The target is a YciI family protein from the Pseudonocardiaceae, and the sequence used here may be just one domain of it. The binder, a nanobody of 119 residues, sits on a site made of helices, strands and a connecting loop.

Target sequence: MIVLELAFTDAPERLAARPAHRQRLAELHADGRLVMAGPWSDDSGALLIFRTDRAGLDEIMATDPYYSTPGVTIAALREWQPIIE

Starting nanobody: EVQLLESGGGLVQPGGSLRLSCAASGRNVSFMPMAWFRQAPGKERELVSEINYQGYTKYADSVKGRFTISRDNSKNTLYLQMNSLKPEDTAVYYCNAADLWNGKIYNYWGQGTLVTVSS

Predicted complex (target, then binder):
């Protein structure tokens, strides 16, 4: 699995882009590529967990404008092997 | 694996212009910081310009106001517009992409393209 962590800053463009982004996440969840996703409780960032390889995640991120929207920064991108699911 | 291929180098007179391109393949590079470096004969490789994935740019003092870095993520390509070229700009120009992955930085390099500025 791959873990993507986002960091947020105050930008109205981020909030405007969020509904379309969340629709894309719902589609990815429905097809099994997204395990779970959500913001930190203070909305300072988000955690996303993908069941893809690196090339698959690169394509997902490139086709969703949210990840390049003002106020969104990629904080970490790491492989993860859960022992409990 | 990312492969980087530079093009657009050549011979140009002082005061002329060239546009370098760096085509990336193997993976999408849209979320990687990218840069142009150059190496003149007998000198160390030096940073010319860099751009992060959000479009923020930096330039070496020697090229500010003359060179413009840009990227087109739909083409997976980095550019360097070089204006008001000087003989001192003569070098092999290298494309670089830096991938942050698993807490490490993986650097990818092109083979370079030669720029010669001579009257």
């Amino acid at each position: 699995m791959i873990v993507l962590e986002l960091a947020f800053t105050d930008a109205p463009e981020r909030l405007a882009a969020r509904p379309a982004h969340r629709q894309r996440l719902a589609e990815l969840h429905a097809d099994g590529r997204l395990v779970m996703a959500g913001p930190w409780s203070d909305d300072s960032g988000a955690l996303l967990i993908f069941r893809t390889d690196r090339a698959g995640l690169d394509e997902i991120m490139a086709t969703d404008p949210y990840y390049s929207t003002p106020g969104v920064t990629i904080a970490a991108l790491r492989e993860w092997q859960p022992i409990i699911e | 694996e990312v492969q980087l291929l530079e093009s657009g180098g050549g011979l140009v007179q002082p005061g002329g212009s060239l546009r370098l391109s760096c085509a990336a393949s193997g993976r999408n590079v849209s979320f990687m910081p990218m840069a142009w470096f150059r190496q003149a004969p007998g000198k160390e490789r030096e940073l010319v310009s860099e751009i992060n994935y959000q479009g923020y740019t930096k330039y070496a003092d020697s090229v500010k106001g003359r060179f413009t870095i840009s990227r087109d993520n739909s083409k997976n390509t980095l550019y360097l517009q070089m204006n008001s070229l000087k003989p001192e700009d003569t070098a092999v120009y290298y494309c670089n992409a830096a991938d942050l992955w698993n807490g490490k930085i993986y650097n990818y390099w092109g083979q370079g393209t030669l720029v010669t500025v001579s009257s």

Numbering runs sequentially along each chain and follows no antibody scheme. All structures and effects here are computed, by comparing predicted interfaces, and none is measured.

At the start, Phe31 in the binder's CDR1 rests against the target's Met61, Ala62, Tyr67 and Ile74. In CDR2, Tyr53 and Gln54 hydrogen-bond to the backbone of a target strand. In CDR3, Asp99 pairs with the target's Arg54, while Trp101 and Asn102 lie along target residues 77 to 79. Each variant is compared with the baseline, the best design so far.

The first variant, Q54A in CDR2, is predicted to be damaging. The binder's Gln54 hydrogen-bonds to the backbone of the target's Val72, which an alanine side chain cannot do. The variant yields no reliable placement, so its contacts are unknown.

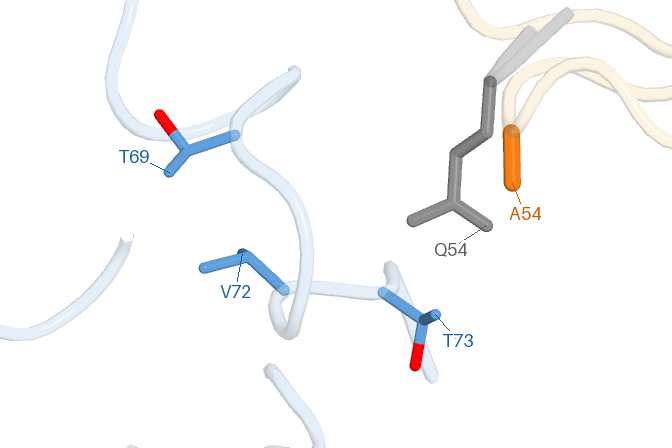
Q54A beside the target's Thr69, Val72 and Thr73, with the old side chain gray, the new one orange and target residues blue. Dashes in these pictures mark polar contacts in a single prediction; the text counts only contacts that most of the models share.

Next door, Y53N also scores below the baseline. Tyr53 leans on the target's Ile74 and hydrogen-bonds to the backbone of Val72 and Ile74. With the smaller asparagine, the nanobody again cannot be positioned with confidence.

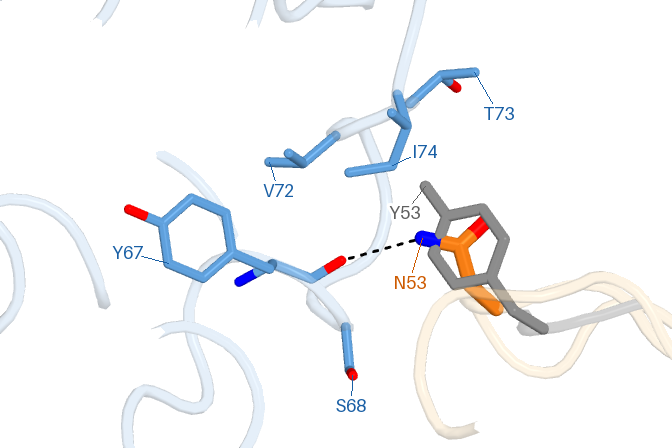
Y53N with the target's Tyr67, Val72 and Ile74.

When Y53N and Q54A are made together, the modelled interaction gets stronger. Asn53 hydrogen-bonds to the backbone of the target's Tyr67 and Val72 and still touches Ile74, while Ala54 only grazes target residues 68 to 72. The binder's Tyr56 gains hydrogen bonds to the target's Thr9 and Gly71, though Phe31 loses Ile74. Perhaps asparagine can only settle against the backbone when its neighbour is small. Two edits that each score poorly alone now enter the baseline together.

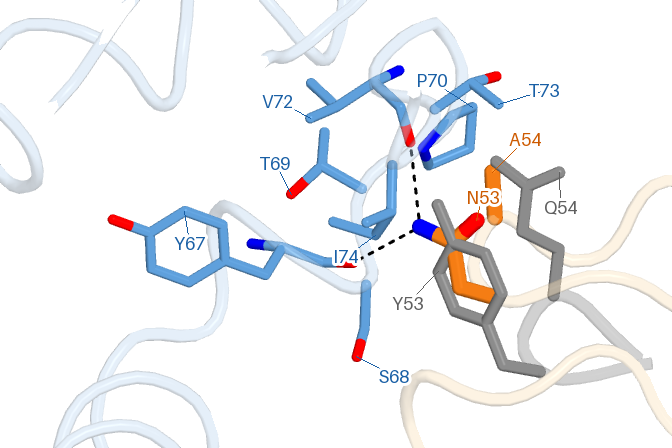
Y53N and Q54A with the target's Tyr67, Val72, Ile74 and nearby loop residues.

Y56S in CDR2 with L100K in CDR3 is predicted to be advantageous, and both are carried forward. Ser56 gives up the tyrosine's bonds to the target's Thr9 and Gly71, and Lys100, like the leucine before it, merely brushes the target's Leu77. The binder's Phe31 regains Ile74. These contacts do not clearly explain the gain or assign it to either edit.

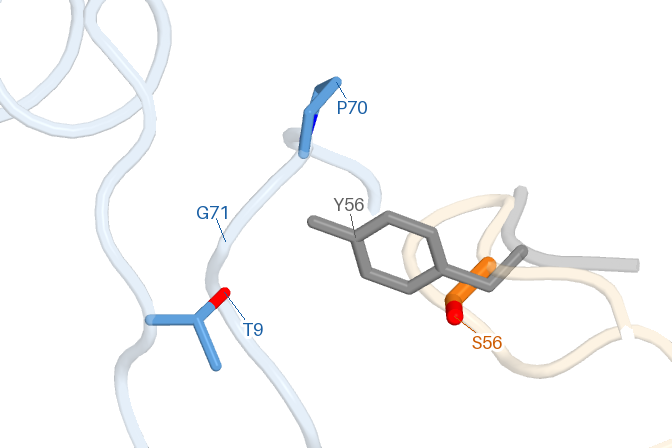
Y56S with the target's Thr9, Pro70 and Gly71.

D99E scores far below the baseline. Glutamate keeps the salt bridge to the target's Arg54, but contacts shift elsewhere. The binder's Phe31 loses Ala62 and Tyr67, and Asn53 loses a bond to the Ile74 backbone that it has in the current baseline. New contacts from the binder's Arg27 and Asn28 to the target's Asp58 and Ala62 do not compensate. The extra methylene may change how the whole nanobody sits.

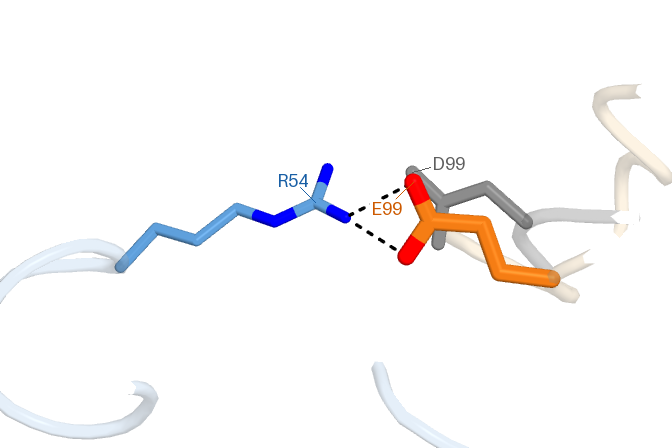
D99E with the target's Arg54.

With F31T and N53Q, the modelled interaction gets weaker. Thr31 holds on to the target's Met61 and Ile74 but misses Ala62 and Tyr67. Gln53 bonds only to the backbone of Val72, giving up Tyr67 and Ile74. Its longer amide may overshoot, though either edit could be responsible.

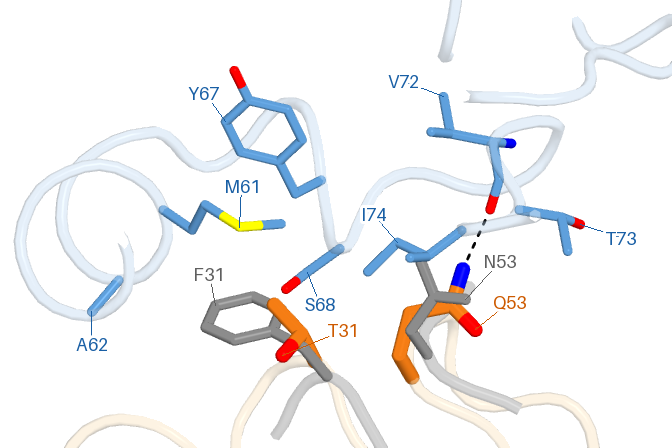
N53Q and F31T with the target's Met61, Ala62, Tyr67, Val72 and Ile74.

N53V with N102H is predicted to be very damaging, and no dependable pose emerges. Valine has no side-chain group to replace the hydrogen bonds of Asn53. Histidine displaces an asparagine that bonds to the target's Leu77 backbone and to both the backbone and side chain of Glu79. With CDR2 and CDR3 disturbed at once, the cause stays open.

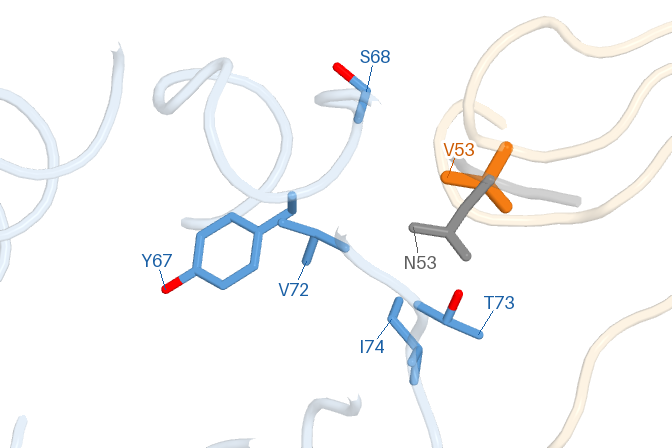
N53V with the target's Tyr67, Val72 and Ile74.

The variant carrying R27S and A54Y falls well below the baseline. Ser27 leaves the target alone, ending the arginine's close approach to the like-charged target Arg54. The binder's Tyr54 spreads over target residues 69 to 73, which alanine scarcely reaches, and Lys100 bonds to the Ala75 backbone. However, both Phe31 and Asn53 lose hold of the target's Ile74. The large ring may lever CDR2 off the strand, although its effect is not isolated.

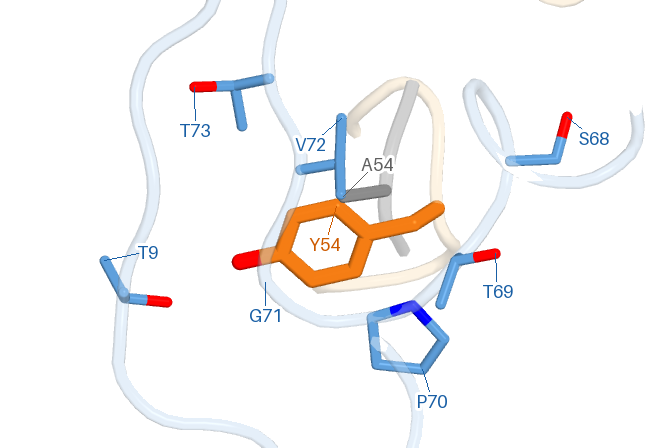
A54Y with the target's Thr69, Pro70, Gly71, Val72 and Thr73.

N53F and D99Y make the modelled interaction much weaker. Phenylalanine cannot supply asparagine's hydrogen bonds to the target backbone, and tyrosine lacks the charge that pairs with the target's Arg54. The resulting placement is too uncertain to read contacts from.

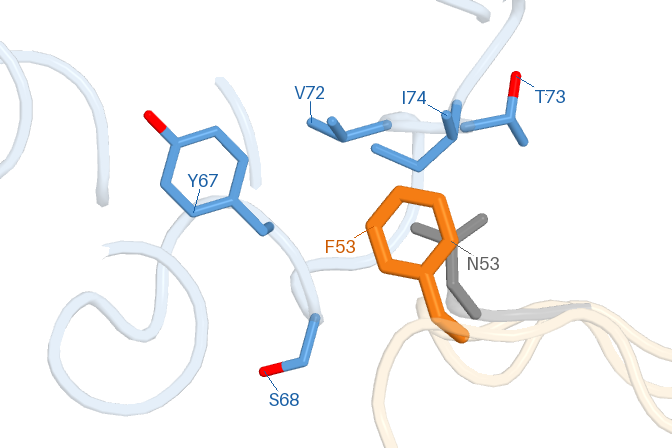
N53F with the target's Tyr67, Val72 and Ile74.

In CDR3, W101F with N102D is predicted to be damaging. Phe101 keeps tryptophan's contacts with the target's Arg54, Leu77, Arg78 and Glu79, but the smaller ring no longer reaches Ile2. Asp102 preserves the backbone bonds and adds a salt bridge to the target's Arg78, yet loses the side-chain bond to Glu79. Reduced packing and an acid next to Glu79 are both plausible costs.

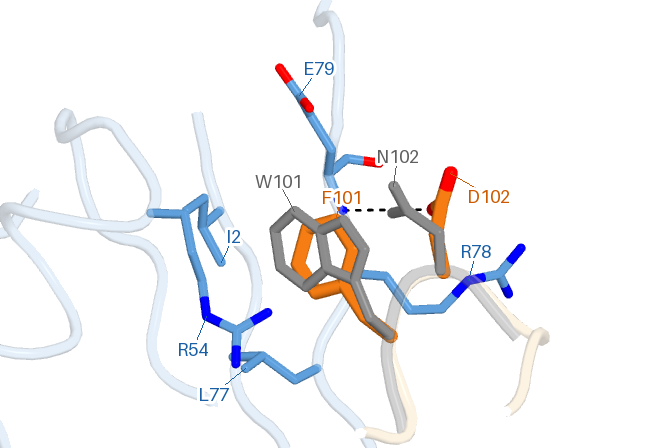
W101F and N102D with the target's Ile2, Arg54, Leu77, Arg78 and Glu79.

G103Q, also in CDR3, scores below the baseline. Glutamine lies against the target's Arg78, which glycine only skims. Meanwhile the binder's Phe31 trades Ala62 and Tyr67 for Asp58, and Arg27 also pairs with that target aspartate. Glycine's flexibility may be worth more here than added contact.

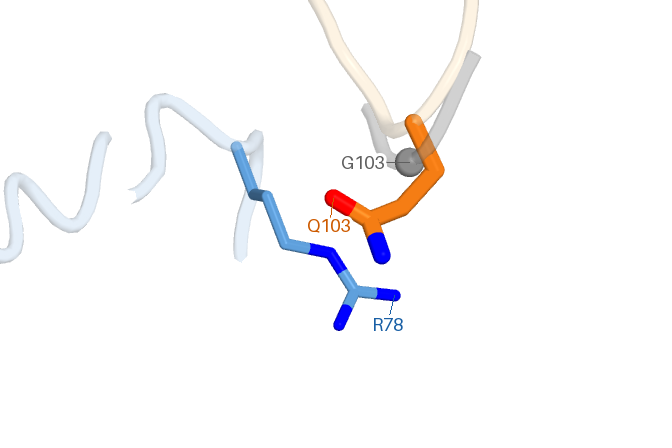
G103Q with the target's Arg78.

A large drop in the modelled interaction follows N53Y and A54N. The restored Tyr53 touches the target's Ile74 and bonds to its backbone, but misses Tyr67 and Val72. Asn54 finds no lasting partner, and the binder's Phe31 loses the target's Ala62. This fits the earlier sign that these two CDR2 positions work as a unit.

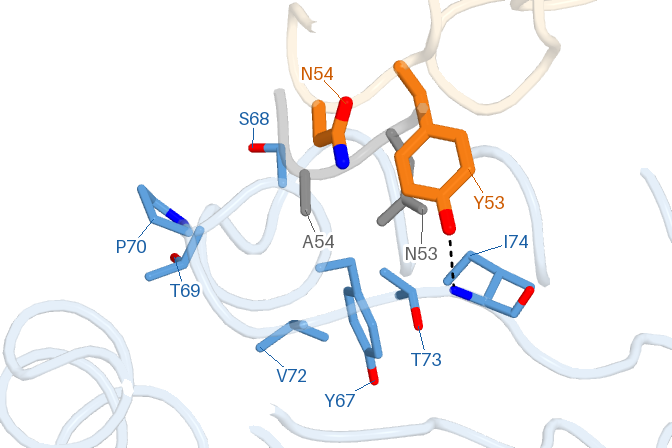
N53Y and A54N with the target's Tyr67, Val72, Ile74 and nearby loop residues.

N53D on its own is predicted to be highly damaging. Aspartate touches the target's Thr73 and keeps a bond to the Ile74 backbone, but those to Tyr67 and Val72 disappear. The two side chains are almost the same shape, so the likely difference is asparagine's NH2, which can donate hydrogen bonds to backbone carbonyls where a carboxylate cannot.

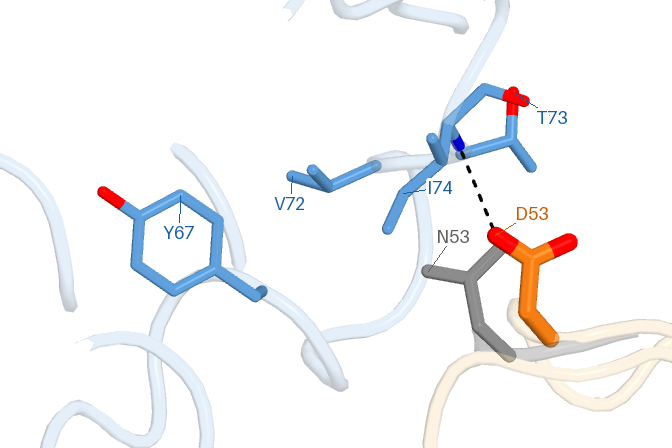
N53D with the target's Tyr67, Val72, Thr73 and Ile74.

F31Q with K100R scores below the baseline. Gln31 touches the target's Met61 and Ile74 but lets go of Ala62 and Tyr67. Arg100 stays peripheral, skimming target residues 74, 75 and 77, and the binder's Arg27 pairs with Asp58. A polar amide may suit this largely hydrophobic patch poorly, though the edits are not tested separately.

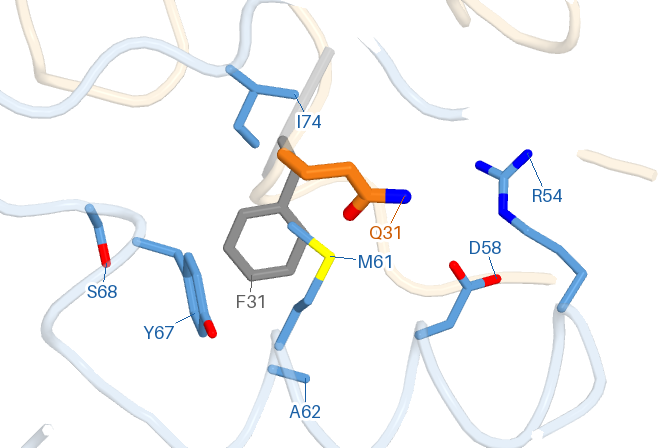
F31Q with the target's Met61, Ala62, Tyr67 and Ile74.

F31I makes the modelled interaction stronger and joins the baseline. Of phenylalanine's target partners, isoleucine keeps only Met61. The rest of CDR1 becomes more involved, with Arg27 forming a salt bridge to the target's Asp58 and Asn28 resting on Ala62. A compact hydrophobic side chain may let the loop sit more comfortably on the helix. Both new contacts also appear with D99E, however, so they cannot be the whole explanation.

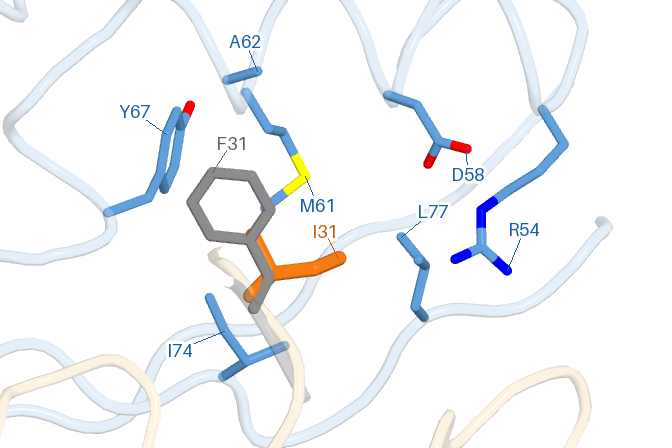
F31I with the target's Asp58, Met61, Ala62, Tyr67 and Ile74.

R27L with N52L is predicted to be strongly damaging. Leu27 gives up the salt bridge to the target's Asp58, and Leu52 loses asparagine's faint contact with Thr73. Neither leucine engages the target consistently, although the binder's Ile31 now touches Asp58. The lost charge pair is a plausible cause, but position 52 could also matter for the shape of CDR2.

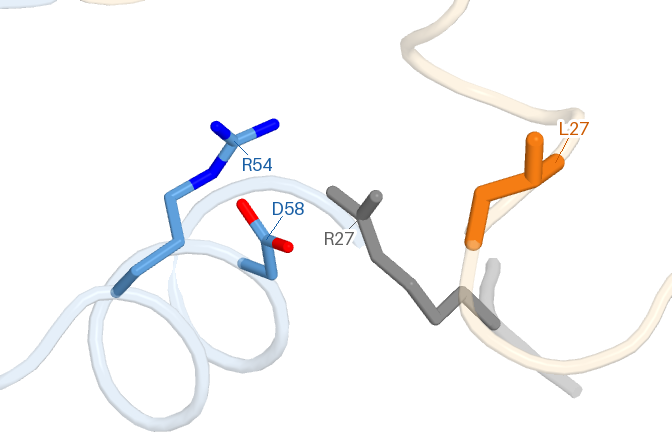
R27L with the target's Arg54 and Asp58.

With D99Q and W101Y, the design scores far below the baseline. Gln99 reduces the salt bridge with the target's Arg54 to a hydrogen bond. Tyr101 bonds to the target's Glu79 but loses Ile2 and Arg78. Further off, the binder's Arg27 loses its salt bridge and Asn53 its bond to Ile74, while Asn28 bonds to the backbone of the target's Asp58 and Ala62. The new hydrogen bonds apparently cannot replace the lost charge and packing.

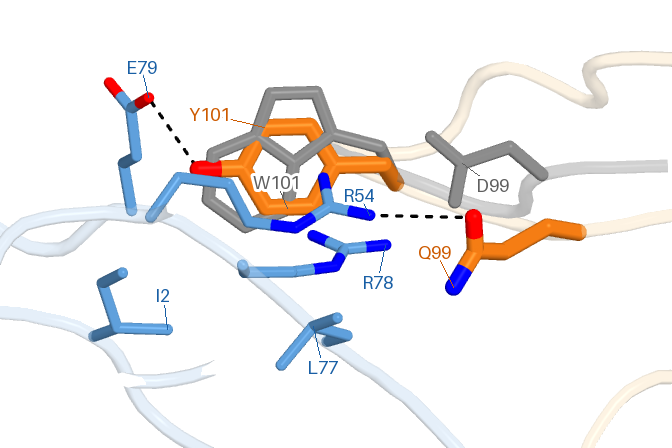
W101Y and D99Q with the target's Ile2, Arg54, Leu77, Arg78 and Glu79.

The modelled interaction gets far weaker with N28M and G103Y. Met28 touches the target's Asp58 where asparagine touches Ala62, and the binder's Arg27 loses its salt bridge to Asp58. Tyr103 lies against the target's Arg78 and hydrogen-bonds to it. Methionine may crowd out the charge pair, and replacing glycine may again strain CDR3, but the two effects cannot be separated.

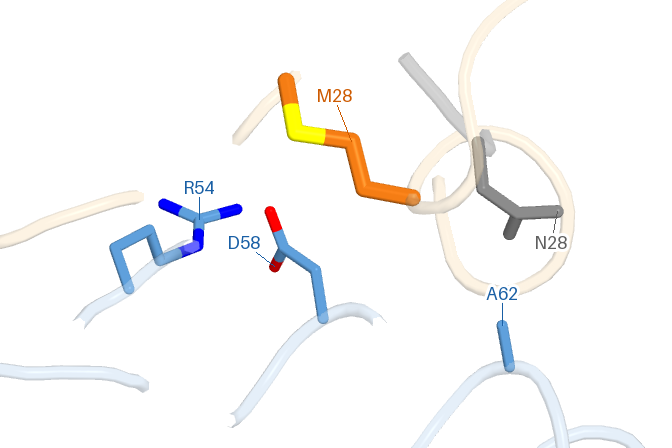
N28M with the target's Arg54, Asp58 and Ala62.

The best design overall carries F31I, Y53N, Q54A, Y56S and L100K. It scores far above the starting nanobody, and its interface is predicted with confidence.

Final nanobody: EVQLLESGGGLVQPGGSLRLSCAASGRNVSIMPMAWFRQAPGKERELVSEINNAGSTKYADSVKGRFTISRDNSKNTLYLQMNSLKPEDTAVYYCNAADKWNGKIYNYWGQGTLVTVSS

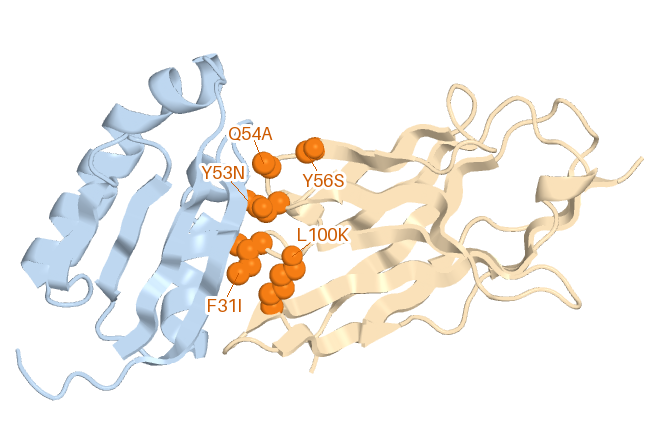
The final complex, with the target pale blue, the binder pale orange and the side chains that differ from the start as orange spheres.

For this target, the predictions favor a short, neutral amide at binder position 53, bonding to the backbone of the target's Tyr67, Val72 and Ile74, together with a small alanine at 54. In CDR1, they favor a compact hydrophobic residue at 31 against the target's Met61, with Arg27 reaching the target's Asp58 and Asn28 on Ala62. In CDR3, they favor aspartate at 99 for the target's Arg54, tryptophan's broad ring at 101, asparagine at 102 along the target's Leu77 and Glu79, and glycine at 103. Ser56 and Lys100 help as a pair while contributing little direct contact. The evidence for binder positions 27, 28, 101 and 102 comes only from paired edits, so it is less firm.

The predictions argue against an acid at binder position 53, a longer acid at 99, and added bulk at 54 or 103. They also warn against chasing contacts for their own sake, since several variants touch more of the target locally and still score lower.